# Antibody variants against the Nitratidesulfovibrio Hpt protein

The target is the Hpt protein from Nitratidesulfovibrio.

Target sequence: MSQPPLPPVFDIDGVLHRLQGDREFLTLLLDTFLPDFADRLTKMQVALGEGRLADLARLAHSLKGASATIGASRLHQRAAALDQACRDEDMATARLEWLGLLEDADLTREQIGAWLTANRT

Starting antibody Fv, numbered sequentially along each chain: VH: QVQLVQSGAEVKKPGASVKVSCKASGYTFTDYDMHWVRQAPGQGLEWVGWIHVKLNEAFYAQKFRGRVTMTRDTSISTAYMELSRLRSDDTAVYYCARELDEEGGPGGWFDPWGRGTLVTVSS VL: QAVLTQPPSVSGAPGQRVTISCTGSSSVLVFFQAFHWYQQLPGTAPKLLIYEDNKRASGVPDRFSGSKSGTSASLAITGLQAEDEADYYCQSLLFSTDEYVFGGGTQLTVL

The predicted pose of the binder on its target:
Amino acid sequence: MSQPPLPPVFDIDGVLHRLQGDREFLTLLLDTFLPDFADRLTKMQVALGEGRLADLARLAHSLKGASATIGASRLHQRAAALDQACRDEDMATARLEWLGLLEDADLTREQIGAWLTANRT
Amino acid sequence: QVQLVQSGAEVKKPGASVKVSCKASGYTFTDYDMHWVRQAPGQGLEWVGWIHVKLNEAFYAQKFRGRVTMTRDTSISTAYMELSRLRSDDTAVYYCARELDEEGGPGGWFDPWGRGTLVTVSS
Amino acid sequence: QAVLTQPPSVSGAPGQRVTISCTGSSSVLVFFQAFHWYQQLPGTAPKLLIYEDNKRASGVPDRFSGSKSGTSASLAITGLQAEDEADYYCQSLLFSTDEYVFGGGTQLTVL
């Protein structure tokens, strides 16, 4: 059983570097991401509970890309693993990765929220 | 050589249905998903939907939901799109296209495309 | 209004540079999304030119380039040739709806 090293939950320095230090845009980006993320998690939970693996794969695939873009590196890793598990029709792994994704989602929303609170004026 | 070969042109009356086929060759059919895109005469490209070829489940643009069905037969590497209750504004060339992507990207691109199937709906 | 807006037409003389824009409804949309570009010669199927914002498909000359910044993605064509006269489409996947979308298309005329 192989476990890759855990990436950071929220790589603020990396995303700011890609945005050339534009904190105002990052705030807008994160404010837009959070509601869409919450809605997506709800849809993913329903899809998993109903055994709709192709729908879950689609939802995870888009989250994978969006997570990488905003510096949510741990979510990116989890979404990629969940997407792959769905494509492999590996329900046991998909359920395991979903539980890990929920845990990392809580951490990610907490860190984004803290950053937003500290950086809104 | 990767190819998508589509069925021939169709002429239909309003209210009828049409089923277009797309036979894939040159790659492992179940490794990639298939999309359908249409183009009305003189107009732009319009995405219709896609099928997850391996998992056999389709996803449709909201505009077409309830009128379109996408299926596939892995034994002959062929995808299908059926559009029902045809209207004159469904007259278009219908393309199939294979989706490629890379890990970590937010979405894929289409390569290759079929040559298209003209569906004409006239009274 | 279309989700991805392209100018309906652009023109240039042989040897010139042209740029075709693909503007999302917001800069957030553009930032989240990878953009891909297709060339459609008259009477033919679209053909992949650029994928993932700036990567050229196999066999595409290096005078075609893609970029993304701010509120838009862009296709640039340098050293214009008569054979470049075609329609050009951008395409992306929308995170919020998981729908694949095309821009309205741009007709390039080479004068």

All structures and outcomes here are computed predictions, unverified by measurement.

## Trial 1: light D98A

With light D98A, the antibody likely ranks far below the starting design, which remains the current lead. In CDR-L3, D98 forms salt bridges with target R40 and R58 and a hydrogen bond with target S62. Alanine only rests against R58, and losing the charge between these arginines probably explains the drop.

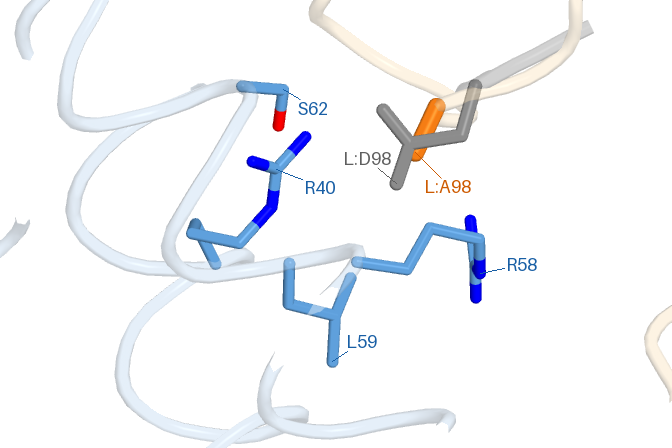
Light D98A beside target R40, R58 and S62, with the old side chain gray, the new one orange and target residues blue. Throughout, dashed lines are the polar contacts of just the one model drawn; the description keeps to bonds found in a majority of the models.

## Trial 2: light D98T

Following light D98T, the antibody is predicted to bind far more weakly. Threonine only grazes target R40, L59 and S62, and its hydroxyl replaces none of aspartate's polar bonds. A new hydrogen bond from heavy D101 to target H61 apparently cannot compensate.

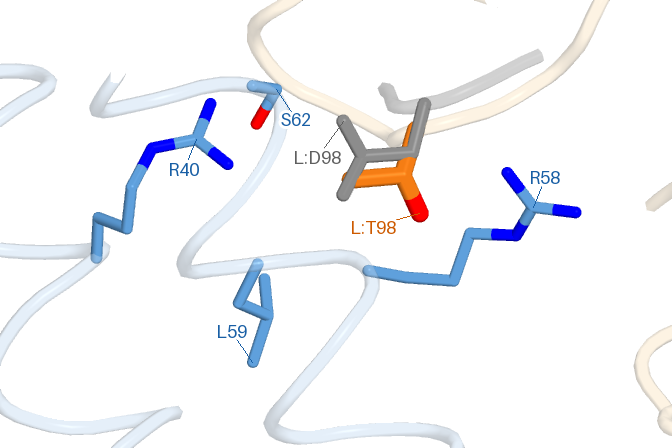
Light D98T with target R40, R58, L59 and S62.

## Trial 3: heavy G104A/light D98S

Heavy G104A/light D98S appears detrimental to predicted binding. Light S98 hydrogen-bonds to target R40 and touches R58, but cannot form salt bridges. Heavy 104, in CDR-H3, skims target A68 and H76 as either residue, while heavy D101 approaches the like charge of target D83. The lost salt bridges are a plausible cause, though neither mutation is tested alone.

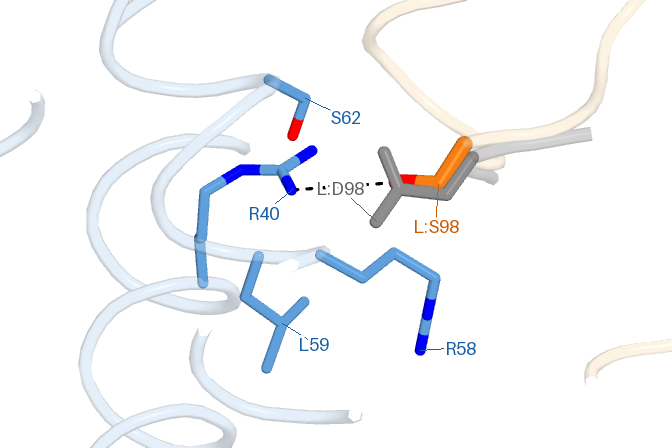
Light D98S with target R40, R58, L59 and S62.

## Trial 4: light D98Y

The antibody is altered by light D98Y. Its modelled grip tightens, and this variant becomes the current lead. Tyrosine gives up the salt bridges, but lies against target R40 and L59 and hydrogen-bonds to target D36. Its ring and long reach seem to offer an alternative that the small neutral residues lack, even though light F95 loses its backbone hydrogen bond to target R40.

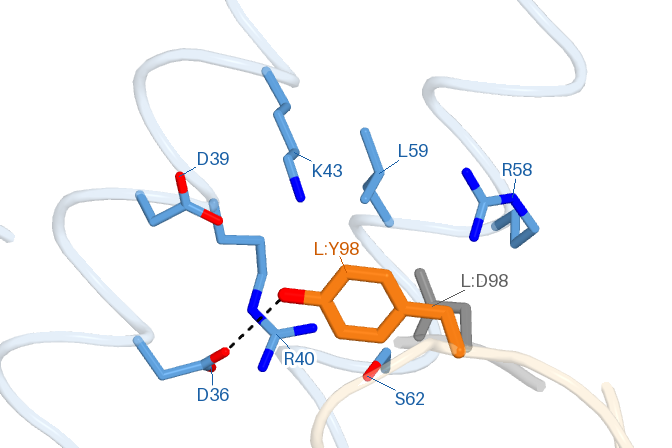
Light D98Y with target D36, R40, R58 and L59.

## Trial 5: light F32L

The antibody bearing light F32L is expected to engage the target far less tightly than the current lead does. In CDR-L1, F32 covers a largely nonpolar patch of target L29, T32, A66, T69 and I70. Leucine may be too small to replace the ring, but the variant has no reliable modelled placement to confirm this.

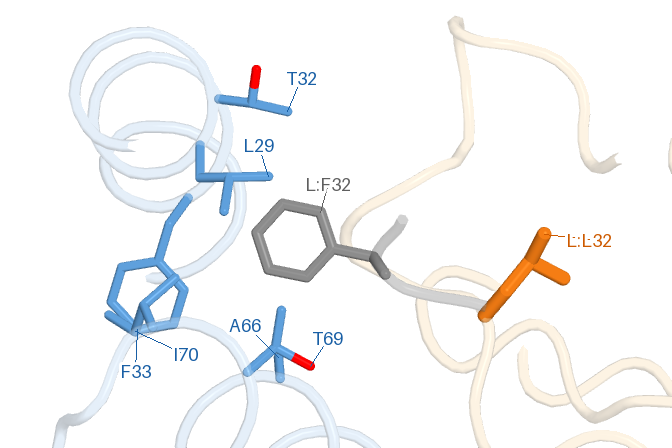
Light F32L with target L29, T32, A66, T69 and I70.

## Trial 6: heavy L55N

For heavy L55N, the computed verdict on binding is strongly unfavorable. In CDR-H2, L55 sits against target L53, A54 and E89. The variant cannot be positioned with confidence, so it is only an inference that polar asparagine suits this partly hydrophobic spot poorly.

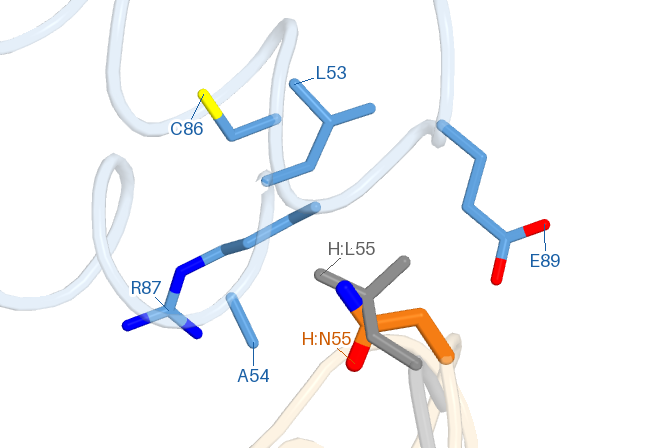
Heavy L55N with target L53, A54 and E89.

## Trial 7: light Y98F

With light Y98F, the antibody likely falls far below the current lead, and no dependable complex emerges. Phenylalanine keeps the ring that meets target R40 and L59 but lacks the hydroxyl that bonds to target D36. This suggests that a ring alone is insufficient in such charged surroundings.

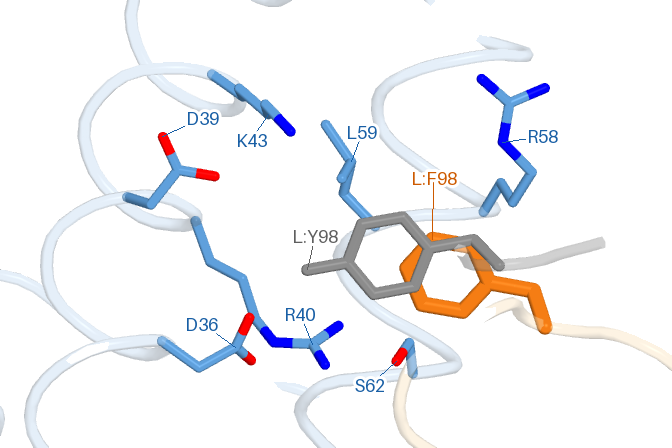
Light Y98F with target D36, R40, R58 and L59.

## Trial 8: heavy H52L

Following heavy H52L, predicted binding is stronger, and the mutation joins light D98Y in the current lead. In CDR-H2, histidine touches target A54 and hydrogen-bonds to R87; leucine nestles against both. Elsewhere, heavy E99 gains a hydrogen bond to target H61 and heavy D101 a salt bridge with target K64, while heavy K54 loses its bond to the target R87 backbone. The benefit may come from nonpolar packing, the new CDR-H3 contacts, or both.

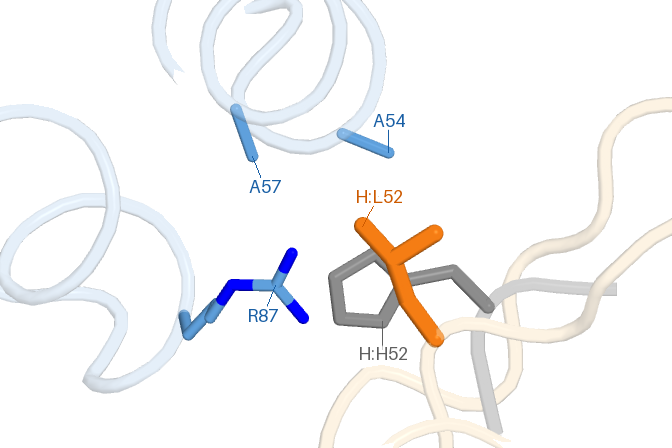
Heavy H52L with target A54, A57 and R87.

## Trial 9: light F32L

Light F32L, now on the lead carrying heavy L52, appears to harm modelled binding. Phenylalanine contacts target L29, F33 and I70, whereas leucine merely brushes T69. Nearby light V28 and F31 also lose contacts, so the ring may help seat the whole loop.

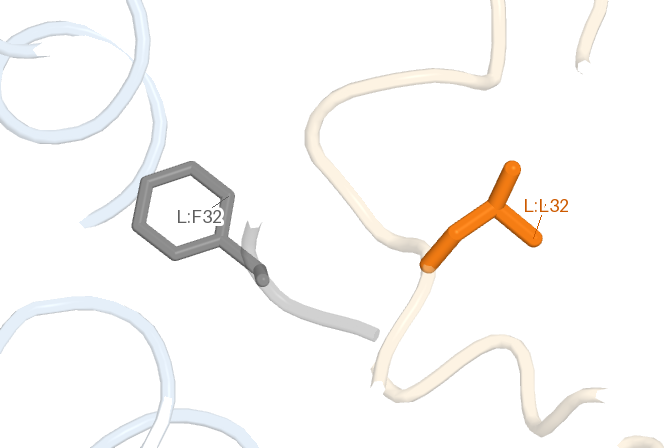
Light F32L, with the previous antibody overlaid on the new pose.

## Trial 10: heavy G105A

Heavy G105A alters CDR-H3, and the predicted grip loosens. Glycine skims target A68 and H76, and alanine scarcely reaches G65. Heavy E99 loses its hydrogen bond to target H61, and heavy P106 its contact with target A68. The added methyl may disfavor a loop shape that glycine allows.

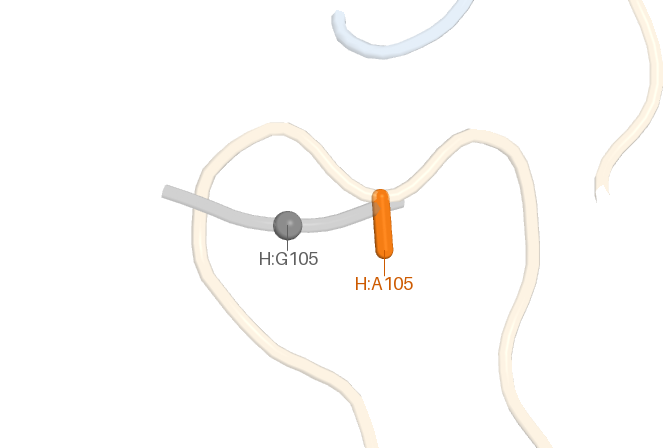
Heavy G105A, with the previous antibody overlaid on the new pose.

## Trial 11: heavy G104D/light F95V

The antibody bearing heavy G104D/light F95V is predicted to hold the target far less tightly than the current lead does. Light F95, in CDR-L3, presses against target F33, R40 and A66, while heavy G104 hardly meets the target. Valine may leave a gap, or aspartate may disturb CDR-H3. With no trustworthy structure and neither mutation tested alone, the cause stays open.

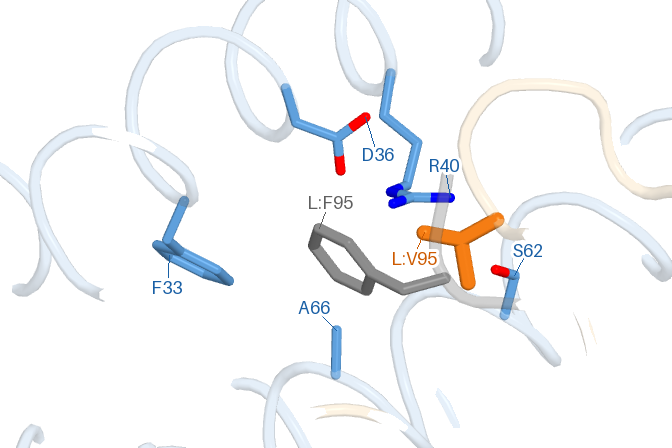
Light F95V with target F33, R40 and A66.

## Trial 12: heavy P106S/light Y98D

The computed call on heavy P106S/light Y98D is favorable, and both mutations enter the current lead. Light Y98, by now resting against target R40, R58, L59 and S62 without its bond to D36, gives way to aspartate. This restores the salt bridges to R40 and R58 and the hydrogen bond to S62. In CDR-H3, heavy S106 keeps proline's contact with target G65 but not A68. Charge pairing or a freer loop could each contribute, and this trial cannot separate them.

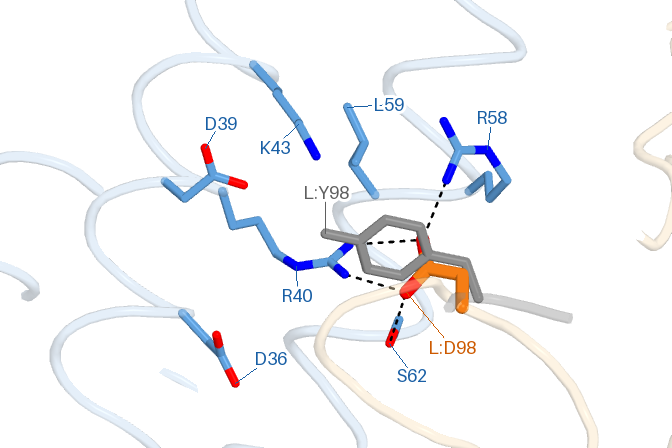
Light Y98D with target D36, R40, R58 and S62.

## Trial 13: heavy G105L

With heavy G105L, the antibody likely ranks below the current lead. Glycine lies at the fringe of target K64, A68 and H76, and leucine makes only glancing contact with G65, A68 and H76. As with alanine, a side chain here seems to cost backbone freedom without adding useful packing.

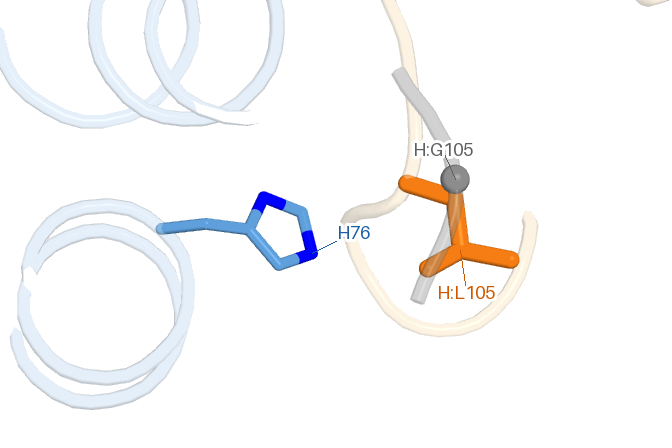
Heavy G105L with target H76.

## Trial 14: heavy L55F/light S26D

Following heavy L55F/light S26D, the antibody is expected to bind about as strongly as before, so the current lead stays. Heavy L55 touches target A54 and E89, whereas phenylalanine spreads across L53, A54, A57, C86 and R87. Heavy K54 loses its salt bridge with target D88, possibly offsetting the wider coverage. Light 26, in CDR-L1, makes no lasting target contact as either residue.

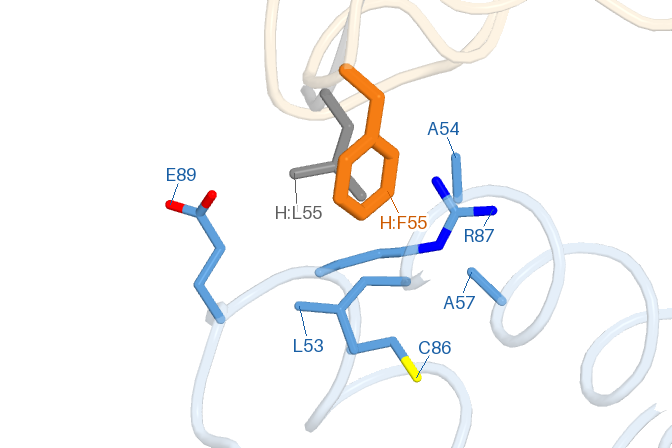
Heavy L55F with target L53, A54, A57, C86 and R87.

## Trial 15: light S96Y

Light S96Y appears inconsequential for predicted binding and is not kept. Serine, in CDR-L3, only grazes target D36 and R40, while tyrosine leans on D36. Laying a ring against this acidic residue probably adds little.

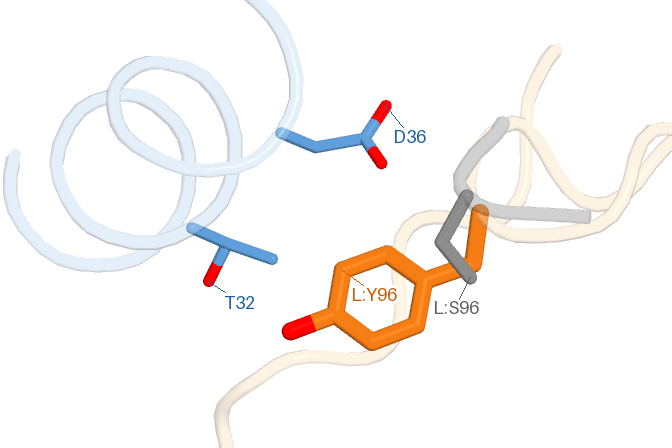
Light S96Y with target T32 and D36.

## Trial 16: heavy D101L/light L93Y

The antibody is altered by heavy D101L/light L93Y, and its modelled grip loosens greatly. Heavy 101, in CDR-H3, trades a salt bridge with target K64 for packing against H61. Light 93, in CDR-L3, touches target S62 as either residue, and light F95 loses contact with target F37. The missing charge is a plausible cause, but tyrosine's bulk may also contribute.

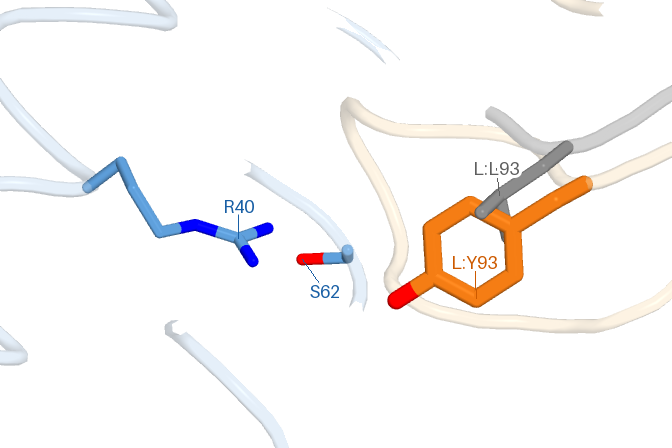
Light L93Y with target R40 and S62.

## The final design and what the target favors

The best design comes from trial 12 and is predicted to bind far better than the start. It carries heavy H52L/P106S, with light 98 back at aspartate.

Final sequence: VH: QVQLVQSGAEVKKPGASVKVSCKASGYTFTDYDMHWVRQAPGQGLEWVGWILVKLNEAFYAQKFRGRVTMTRDTSISTAYMELSRLRSDDTAVYYCARELDEEGGSGGWFDPWGRGTLVTVSS VL: QAVLTQPPSVSGAPGQRVTISCTGSSSVLVFFQAFHWYQQLPGTAPKLLIYEDNKRASGVPDRFSGSKSGTSASLAITGLQAEDEADYYCQSLLFSTDEYVFGGGTQLTVL

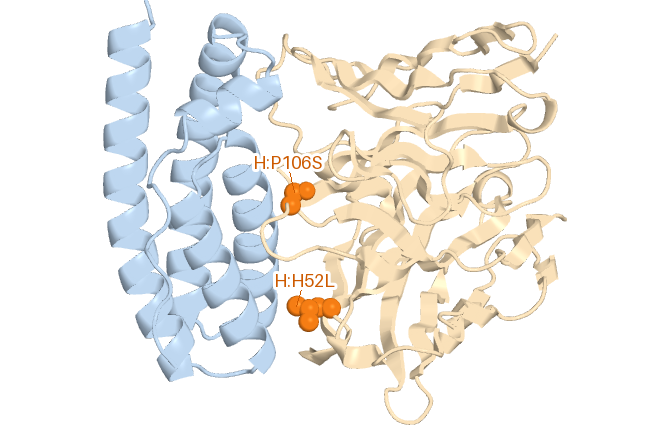
The final complex, with the target pale blue, the antibody pale orange and the side chains changed by heavy H52L/P106S as orange spheres.

The predictions favor light-chain aromatics on the target's nonpolar helical surface. Light F95 covers target F33, F37, L63 and A66, and light F31 covers target L29, F33 and I70. Light 32 also prefers phenylalanine to leucine, although it is not a main contact in the final model.

Acidic side chains suit the target's basic residues: light D98 pairs with target R40 and R58, heavy D101 with target K64, and heavy D33 with target R87. Tyrosine is an alternative at light 98 and outranks aspartate in the starting background. Near target A54, the models favor hydrophobic residues at heavy 52 and 55, with heavy W50 and F59 against target R58.

The predictions argue against small neutral residues or phenylalanine at light 98, asparagine at heavy 55, and replacing glycine at heavy 105. Shrinking light F95 or removing the charge of heavy D101 also looks risky, though each is seen only alongside another mutation.